The target is the Rap1a immunity protein domain-containing protein from Methylophaga thiooxydans.

Target sequence: MFKSSLVFIGVLYVSHSATLLAENKQCELIAGLTGDYYVQRLEGKTQQQLESETPSEFANLDFLRTIDLAINLAFSFSPDKTETEVEEMVFASCIKNQQ

Starting minibinder sequence: PETAKEIFARLDEAPEEEMVGTAYDIMARARALLKRDPTLELLEEVRRQAEEALERARRRVGNREVIEDVAFLFILLLHVQGQRVRGAEARARQ

In silico complex, binder last:
């Protein structure tokens, strides 16, 4: 279930300088990130490995929360989905949760 | 097909109020470019173009928050695409 995972103030904070930053662009970003991490999951990386690969120089909390959310989402899918299916599902859920 | 240089040059044409939205569009296009050609060589070119575009934007736009948001988005792109490109290269060597 993606509902609580897609209500993330962190992504909105990444875009705080633009009060009307289109929700579609933020949802597109999260969908793409999730897809990218999902492919790496299918290649055999664990969630802990992906989290540990986040450089410490990314001290921006919004950046870290965005990555954590995308990784969590990537590991929530049944592994029989394609990257495209995951991206489309995350985008649709993200848009629905922001209405 | 659009080159990395052309993709990031889009930032030069964006007025301040559209710059963050344009950065999102750039990220999507750069991601698509790297999915078609997942090489370290192209990744480094994308990195160089991102850095140069950001530097030009810093000289043109005084709003520090906008510049920091754009920089943040480009750093996020490069981090995640770097992981993806390195994974693709490892598979090609098997």
């Amino acid at each position: 279930m993606f509902k609580s995972s897609l209500v993330f103030i962190g992504v909105l904070y990444v875009s705080h300088s633009a009060t009307l930053l289109a929700e579609n662009k933020q949802c597109e970003l999260i969908a793409g990130l999730t897809g990218d991490y999902y492919v790496q999951r299918l290649e055999g990386k664990t969630q802990q490995q992906l989290e540990s690969e986040t450089p410490s120089e990314f001290a921006n909390l919004d950046f870290l929360r965005t990555i954590d959310l995308a990784i969590n989402l990537a590991f929530s899918f049944s592994p029989d989905k394609t990257e495209t299916e995951v991206e489309e599902m995350v985008f649709a859920s993200c848009i629905k949760n922001q209405q | 097909p659009e080159t990395a240089k052309e993709i990031f040059a889009r930032l030069d044409e964006a007025p301040e109020e559209e710059m963050v939205g344009t950065a999102y569009d750039i990220m999507a296009r750069a991601r698509a470019l790297l999915k078609r050609d997942p090489t370290l060589e192209l990744l480094e070119e994308v990195r160089r173009q991102a850095e140069e575009a950001l530097e030009r934007a810093r000289r043109r736009v005084g709003n520090r928050e906008v510049i920091e948001d754009v920089a943040f988005l480009f750093i996020l792109l490069l981090h995640v695409q770097g992981q993806r490109v390195r994974g693709a290269e490892a598979r090609a060597r098997q």

All structures and binding effects described here are computed predictions, and none has been measured.

## Position 66

With isoleucine in place of the binder's Val66, on helix 4, the design comes out level with the starting sequence in the prediction. Both side chains only graze the target's Ser17, so the extra carbon seems to find nothing to fill. The starting sequence remains the current lead.

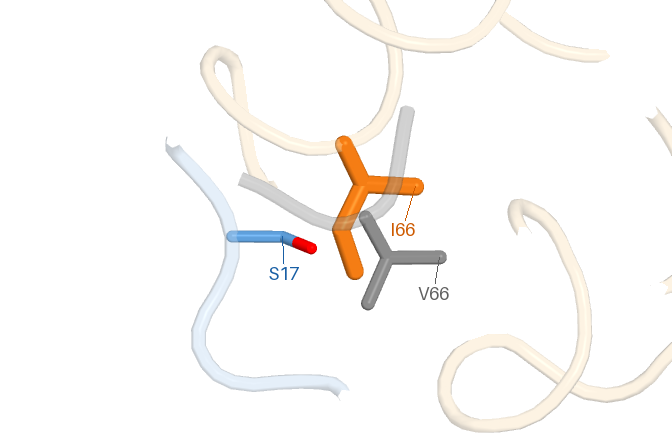
Isoleucine in place of Val66 near the target's Ser17, with the old side chain in gray, the new one in orange and target residues in blue. In every panel, a dashed line is a polar contact in that particular model; some don't hold up in repeat predictions, and the text doesn't count them.

## Positions 27 and 72

Tyrosine in place of Met27 on helix 2, together with histidine in place of Phe72 on helix 4, gives a far better predicted binder. Tyr27 rests against the target's Leu29, as methionine did. His72 keeps the target's Asn60 and Phe63 as neighbors, leaves Val14 and Asp62, and reaches Phe58. The binder's Lys35 also gains a salt bridge to the target's Glu87, and its Leu73 and Leu76 add nonpolar contacts.

A smaller, more polar ring may suit this partly polar target loop, but the swaps arrive together and neither can be credited alone. Both enter the current lead.

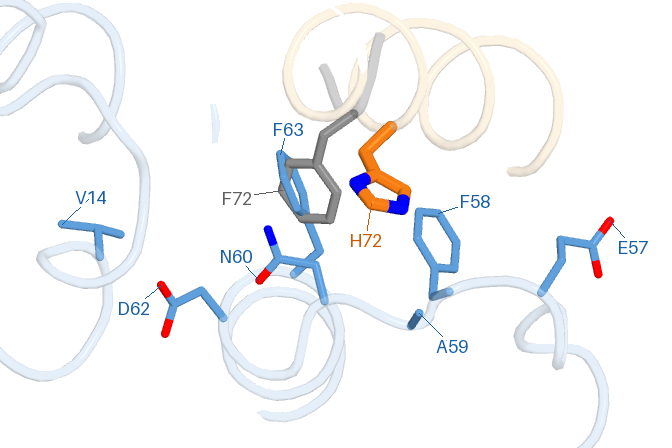
Histidine in place of Phe72, with the target's Val14, Phe58, Asn60 and Phe63 among the residues drawn.

## Position 87

Asparagine in place of the binder's Gly87, on helix 4, is favored by the calculation. Glycine has no lasting contact with the target, whereas the new amide forms a hydrogen bond to the target's Gln40. The gain probably comes from giving an unused position a side chain that can reach a polar surface. Asn87 is carried forward.

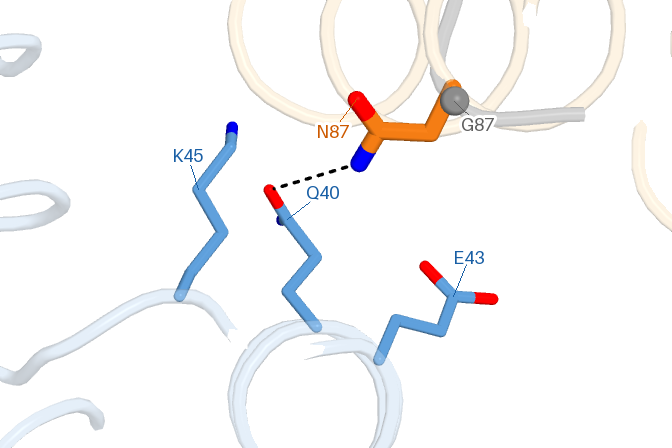
Asparagine in place of Gly87, beside the target's Gln40, Glu43 and Lys45.

## A charge at position 87

Aspartate in place of the binder's Asn87 leaves predicted binding about unchanged. The hydrogen bond to the target's Gln40 gives way to a salt bridge with Lys45, but the new negative charge also lies near the target's Glu43. Attraction and repulsion may roughly cancel. The current lead keeps asparagine.

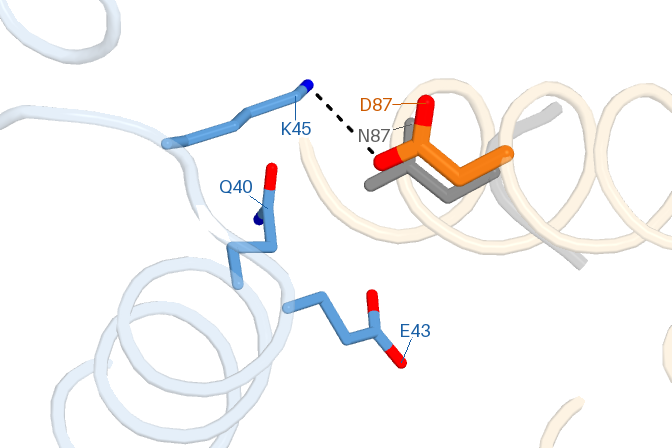
Aspartate in place of Asn87, with the target's Gln40, Glu43 and Lys45.

## Position 84

Histidine in place of Arg84, on helix 4, comes out behind in the prediction. Arginine lies against the target's Asp36 and forms a salt bridge with it, while the shorter, mostly neutral histidine holds no lasting contact. The binder's Lys35 picks up Asp36 but loses the target's Glu87, which apparently does not make up for the missing arginine. The swap is dropped.

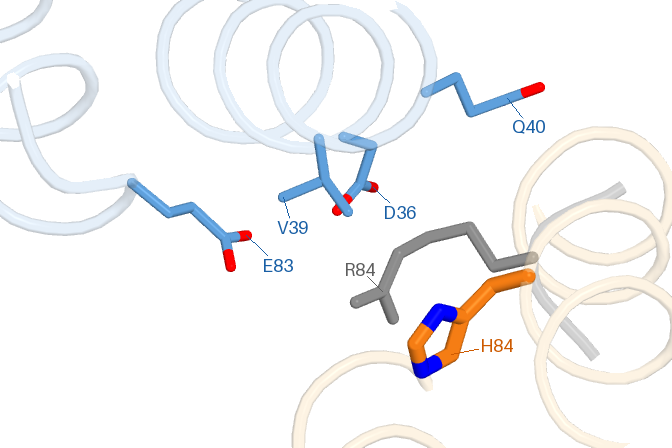
Histidine in place of Arg84, near the target's Asp36, Gln40 and Glu83.

## Another residue at position 84

The design with glutamate in place of Arg84 is strongly disfavored by the calculation. Glutamate still reaches the target's Asp36 and also touches Gln40, but it sets one negative charge beside another. The binder's Arg31 loses a backbone hydrogen bond to the target's Gly32 as well. Together with histidine, this suggests that removing the positive charge is costly and reversing it more so. Arg84 stays.

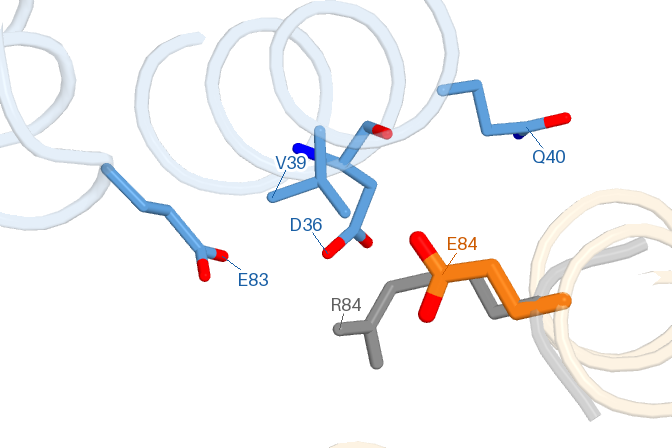
Glutamate in place of Arg84, near the target's Asp36, Gln40 and Glu83.

## Position 5

Glutamate in place of Lys5, on helix 1, makes no real difference to the prediction. Neither residue has a lasting contact with the target, which likely explains why a charge reversal is tolerated here. The current lead is unchanged.

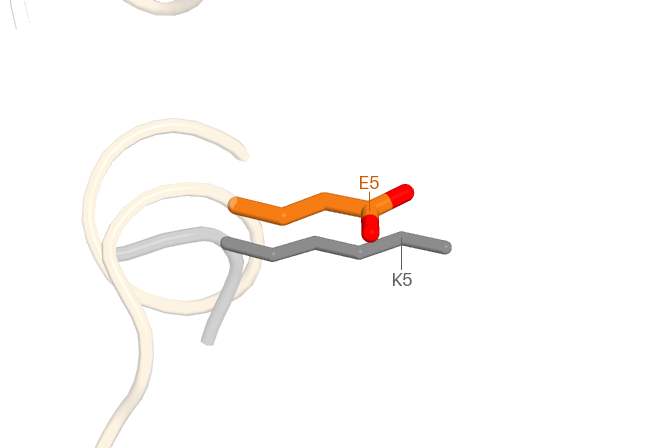
Glutamate in place of Lys5, with no target residue close enough to be drawn.

## Position 72

Aspartate in place of His72 makes a better predicted binder. Histidine forms a hydrogen bond to the target's Asn60 and leans on Phe63. Aspartate nestles against Phe58, Ala59 and Phe63 and hydrogen-bonds to the backbone of Ala59 and Asn60. Nearby, the binder's Glu68 gains contact with Ala59, and its Asp69 bonds to Asn60.

A short carboxylate is a good acceptor for backbone NH groups exposed in a loop, which plausibly accounts for the gain. Asp72 joins Tyr27 and Asn87 in the current lead.

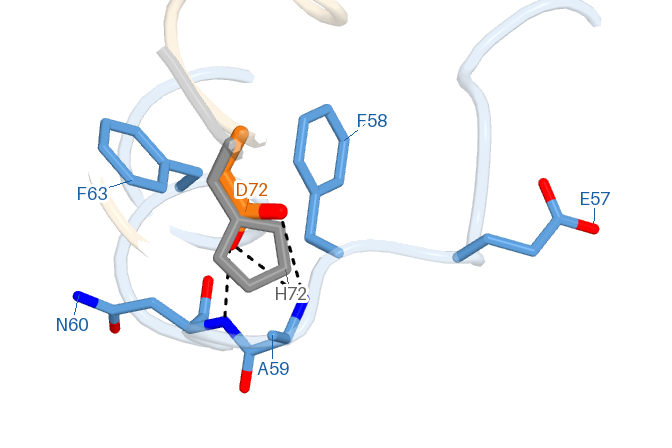
Aspartate in place of His72, against the target's Phe58, Ala59, Asn60 and Phe63.

## Position 27

With valine in place of Tyr27, the calculation shows no clear preference. Tyrosine sits firmly against the target's Leu29, which valine only brushes. Small nonpolar contacts elsewhere are both gained and lost. The large ring therefore seems dispensable in this setting, though the current lead retains it.

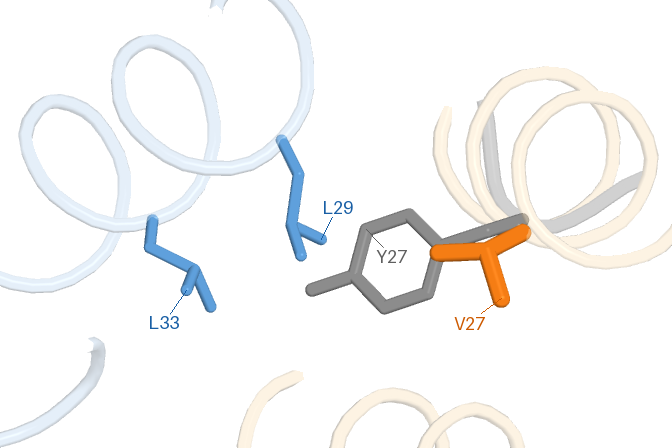
Valine in place of Tyr27, near the target's Leu29 and Leu33.

## Position 28

Serine in place of the binder's Ala28, on helix 2, comes out about even in the prediction. Its hydroxyl turns a faint contact with the target's Glu28 into a hydrogen bond. Such a bond may do little more than replace one that each group could make with water. Alanine stays.

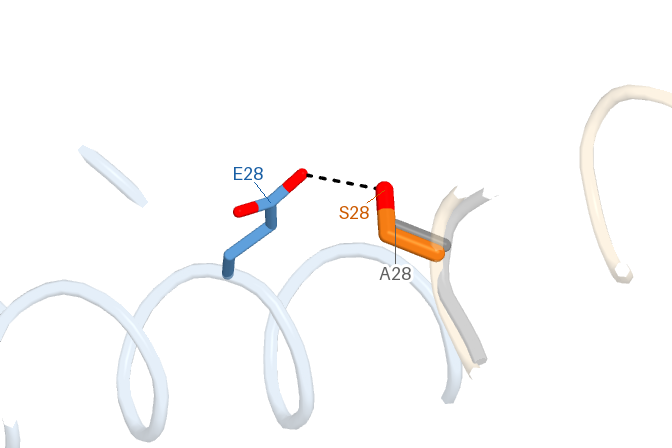
Serine in place of Ala28, beside the target's Glu28.

## Position 91

Valine in place of Arg91, near the end of helix 4, is neither favored nor disfavored. The salt bridge to the target's Glu43 disappears, and valine finds no partner of its own. This ion pair at the edge of the interface seems to matter much less than the one made by Arg84. The swap is not adopted.

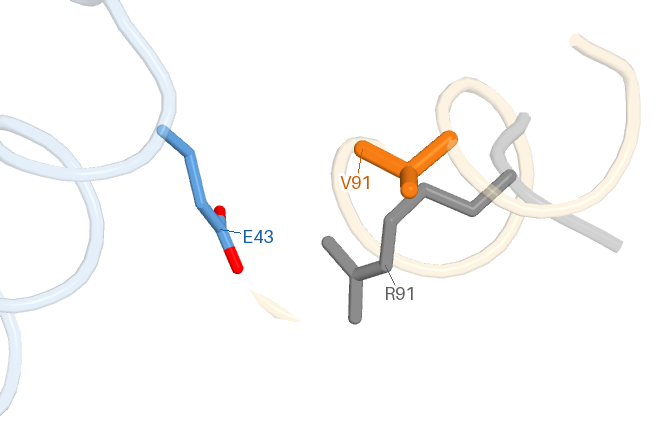
Valine in place of Arg91, near the target's Glu43.

## Position 80

Lysine in place of Val80, on helix 4, yields a similar predicted binder. Valine touches the target's Asp36, while lysine stretches along Leu33 and Tyr37 and hydrogen-bonds to Gln40. Meanwhile the binder's Lys35, Gln81 and Gln83 each give up an interaction, so gains and losses may offset each other. Val80 is kept.

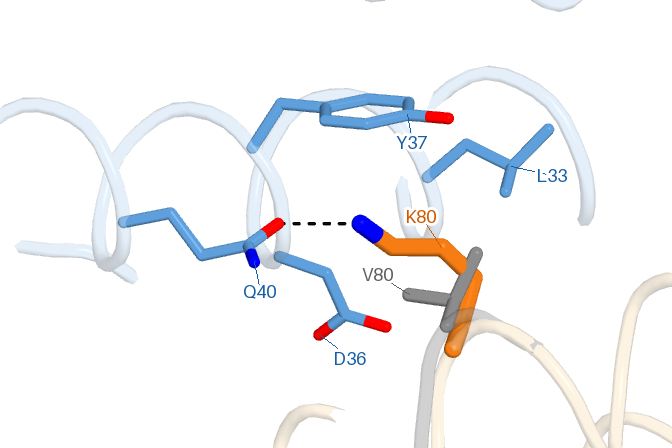
Lysine in place of Val80, among the target's Leu33, Asp36, Tyr37 and Gln40.

## Positions 25 and 79

Glutamate in place of Asp25 on helix 2, combined with arginine in place of His79 on helix 4, is disfavored by the calculation. Glu25 preserves the salt bridge to the target's Lys25. Arg79 stays against the target's Pro55 and trades contact with Glu53 for a salt bridge to Glu57, while the binder's Gln83 draws back from the target's Gln40. The contacts do not clearly explain the decline or show which swap causes it. Neither is kept.

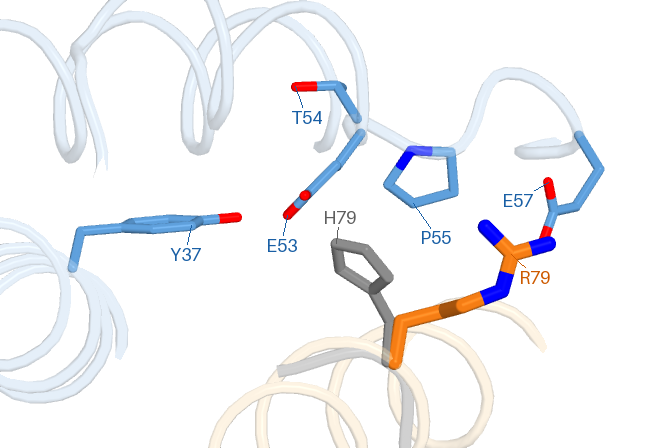
Arginine in place of His79, near the target's Glu53, Pro55 and Glu57.

## Positions 72 and 91

Asparagine in place of Asp72 and histidine in place of Arg91 together make a poorer predicted binder. Asn72 still touches the target's Phe58 and Phe63 but loses the backbone hydrogen bonds to Ala59 and Asn60. His91 touches the target's Glu43 without a salt bridge. Since valine is tolerated at position 91, the lost loop bonds are the likelier cause, although this design does not separate the swaps. The current lead stands.

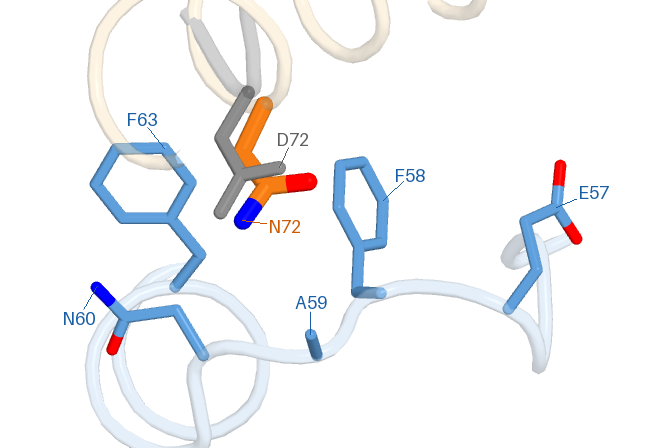
Asparagine in place of Asp72, beside the target's Phe58, Ala59, Asn60 and Phe63.

## Position 24

Phenylalanine in place of Tyr24, on helix 2, leaves the prediction essentially where it is. Either ring lies across the target's Lys25, Gln26 and Leu29, so the hydroxyl appears to add little. Tyrosine remains.

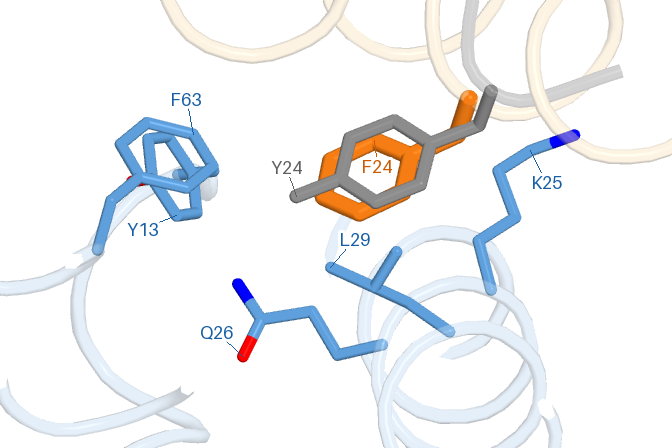
Phenylalanine in place of Tyr24, against the target's Lys25, Gln26 and Leu29.

## Positions 68 and 75

A design with methionine in place of Glu68 and phenylalanine in place of Ile75, both on helix 4, runs level with the current lead in the prediction. Met68 touches the target's Ala59 as glutamate does. Phe75 extends isoleucine's contact with the target's Phe58 to Pro55 and Glu57, while the binder's His79 loses touch with Glu53. The added nonpolar surface brings no evident net gain, and both swaps are set aside.

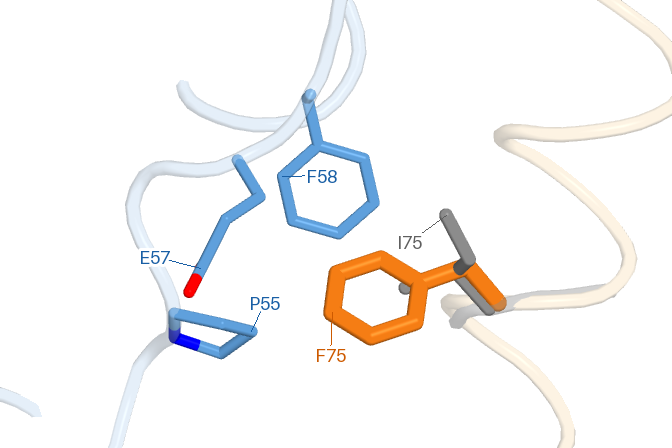
Phenylalanine in place of Ile75, along the target's Pro55, Glu57 and Phe58.

## Position 76

Valine in place of Leu76, on helix 4, is about as good a predicted binder. Leucine fits among the target's Leu29, Leu33, Phe58 and Ile67; valine gives up Leu29 and meets Phe63. The binder's Val80 also gains contact with the target's Leu33 and Tyr37. This hydrophobic patch seems able to accommodate either side chain, and leucine is retained.

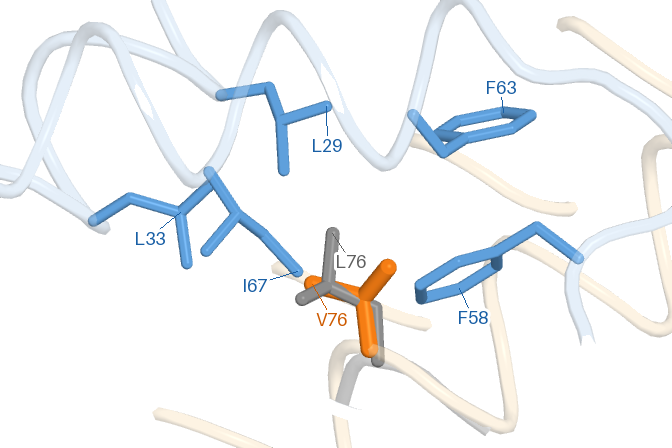
Valine in place of Leu76, among the target's Leu29, Leu33, Phe58, Phe63 and Ile67.

## Positions 31 and 68

With leucine in place of Arg31 on helix 2 and aspartate in place of Glu68, the design comes out behind in the prediction. Arg31 forms salt bridges with the target's Asp36, Glu83 and Glu87 and a hydrogen bond to the backbone of Gly32. Leucine merely skims Asp36, while Asp68 keeps its contact with the target's Ala59. Losing the arginine's network is the probable cause, though that swap is not tested alone. Neither is carried forward.

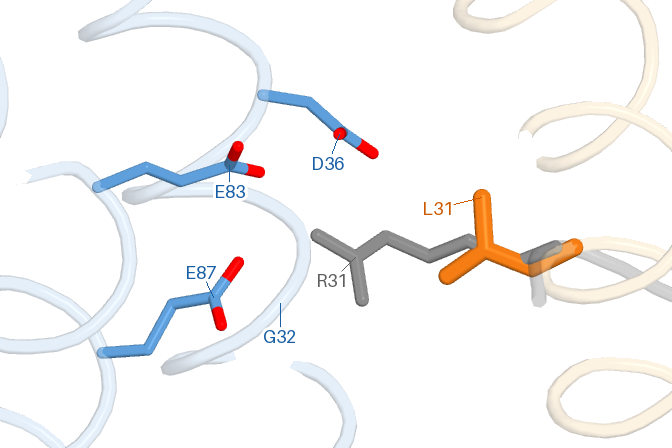
Leucine in place of Arg31, near the target's Gly32, Asp36, Glu83 and Glu87.

## What the predictions favor

The best design overall carries tyrosine in place of Met27, aspartate in place of Phe72 and asparagine in place of Gly87. It is a far better predicted binder than the starting sequence, and its interface is modelled with confidence.

Final sequence: PETAKEIFARLDEAPEEEMVGTAYDIYARARALLKRDPTLELLEEVRRQAEEALERARRRVGNREVIEDVADLFILLLHVQGQRVRNAEARARQ

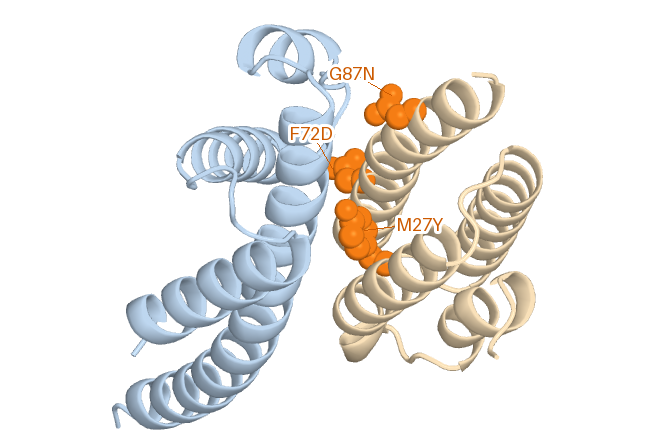
The whole final complex, with the target in pale blue, the binder in pale orange and the side chains that differ from the start as orange spheres.

The predictions favor long, positively charged side chains facing the target's acidic patch of Asp36, Glu83 and Glu87, supplied by the binder's Arg84 and probably Arg31, with Lys35 alongside. At binder position 72 they favor aspartate, which can bond to the loop backbone at the target's Ala59 and Asn60. At binder position 87 they prefer a small polar side chain to glycine; the asparagine bonds to the target's Gln40 when introduced and to Glu43 in the final model.

Nonpolar contacts center on the target's Leu29, Leu33, Phe58 and Ile67. These are met by an aromatic ring at binder position 24 and by hydrophobic side chains at 27, 73, 75 and 76, with some freedom in size. The predictions argue most strongly against a negative charge at binder position 84, and also against losing the arginine there or, less certainly, Arg31 or Asp72. An added hydrogen bond at binder position 28 and the salt bridge at 91 make little predicted difference.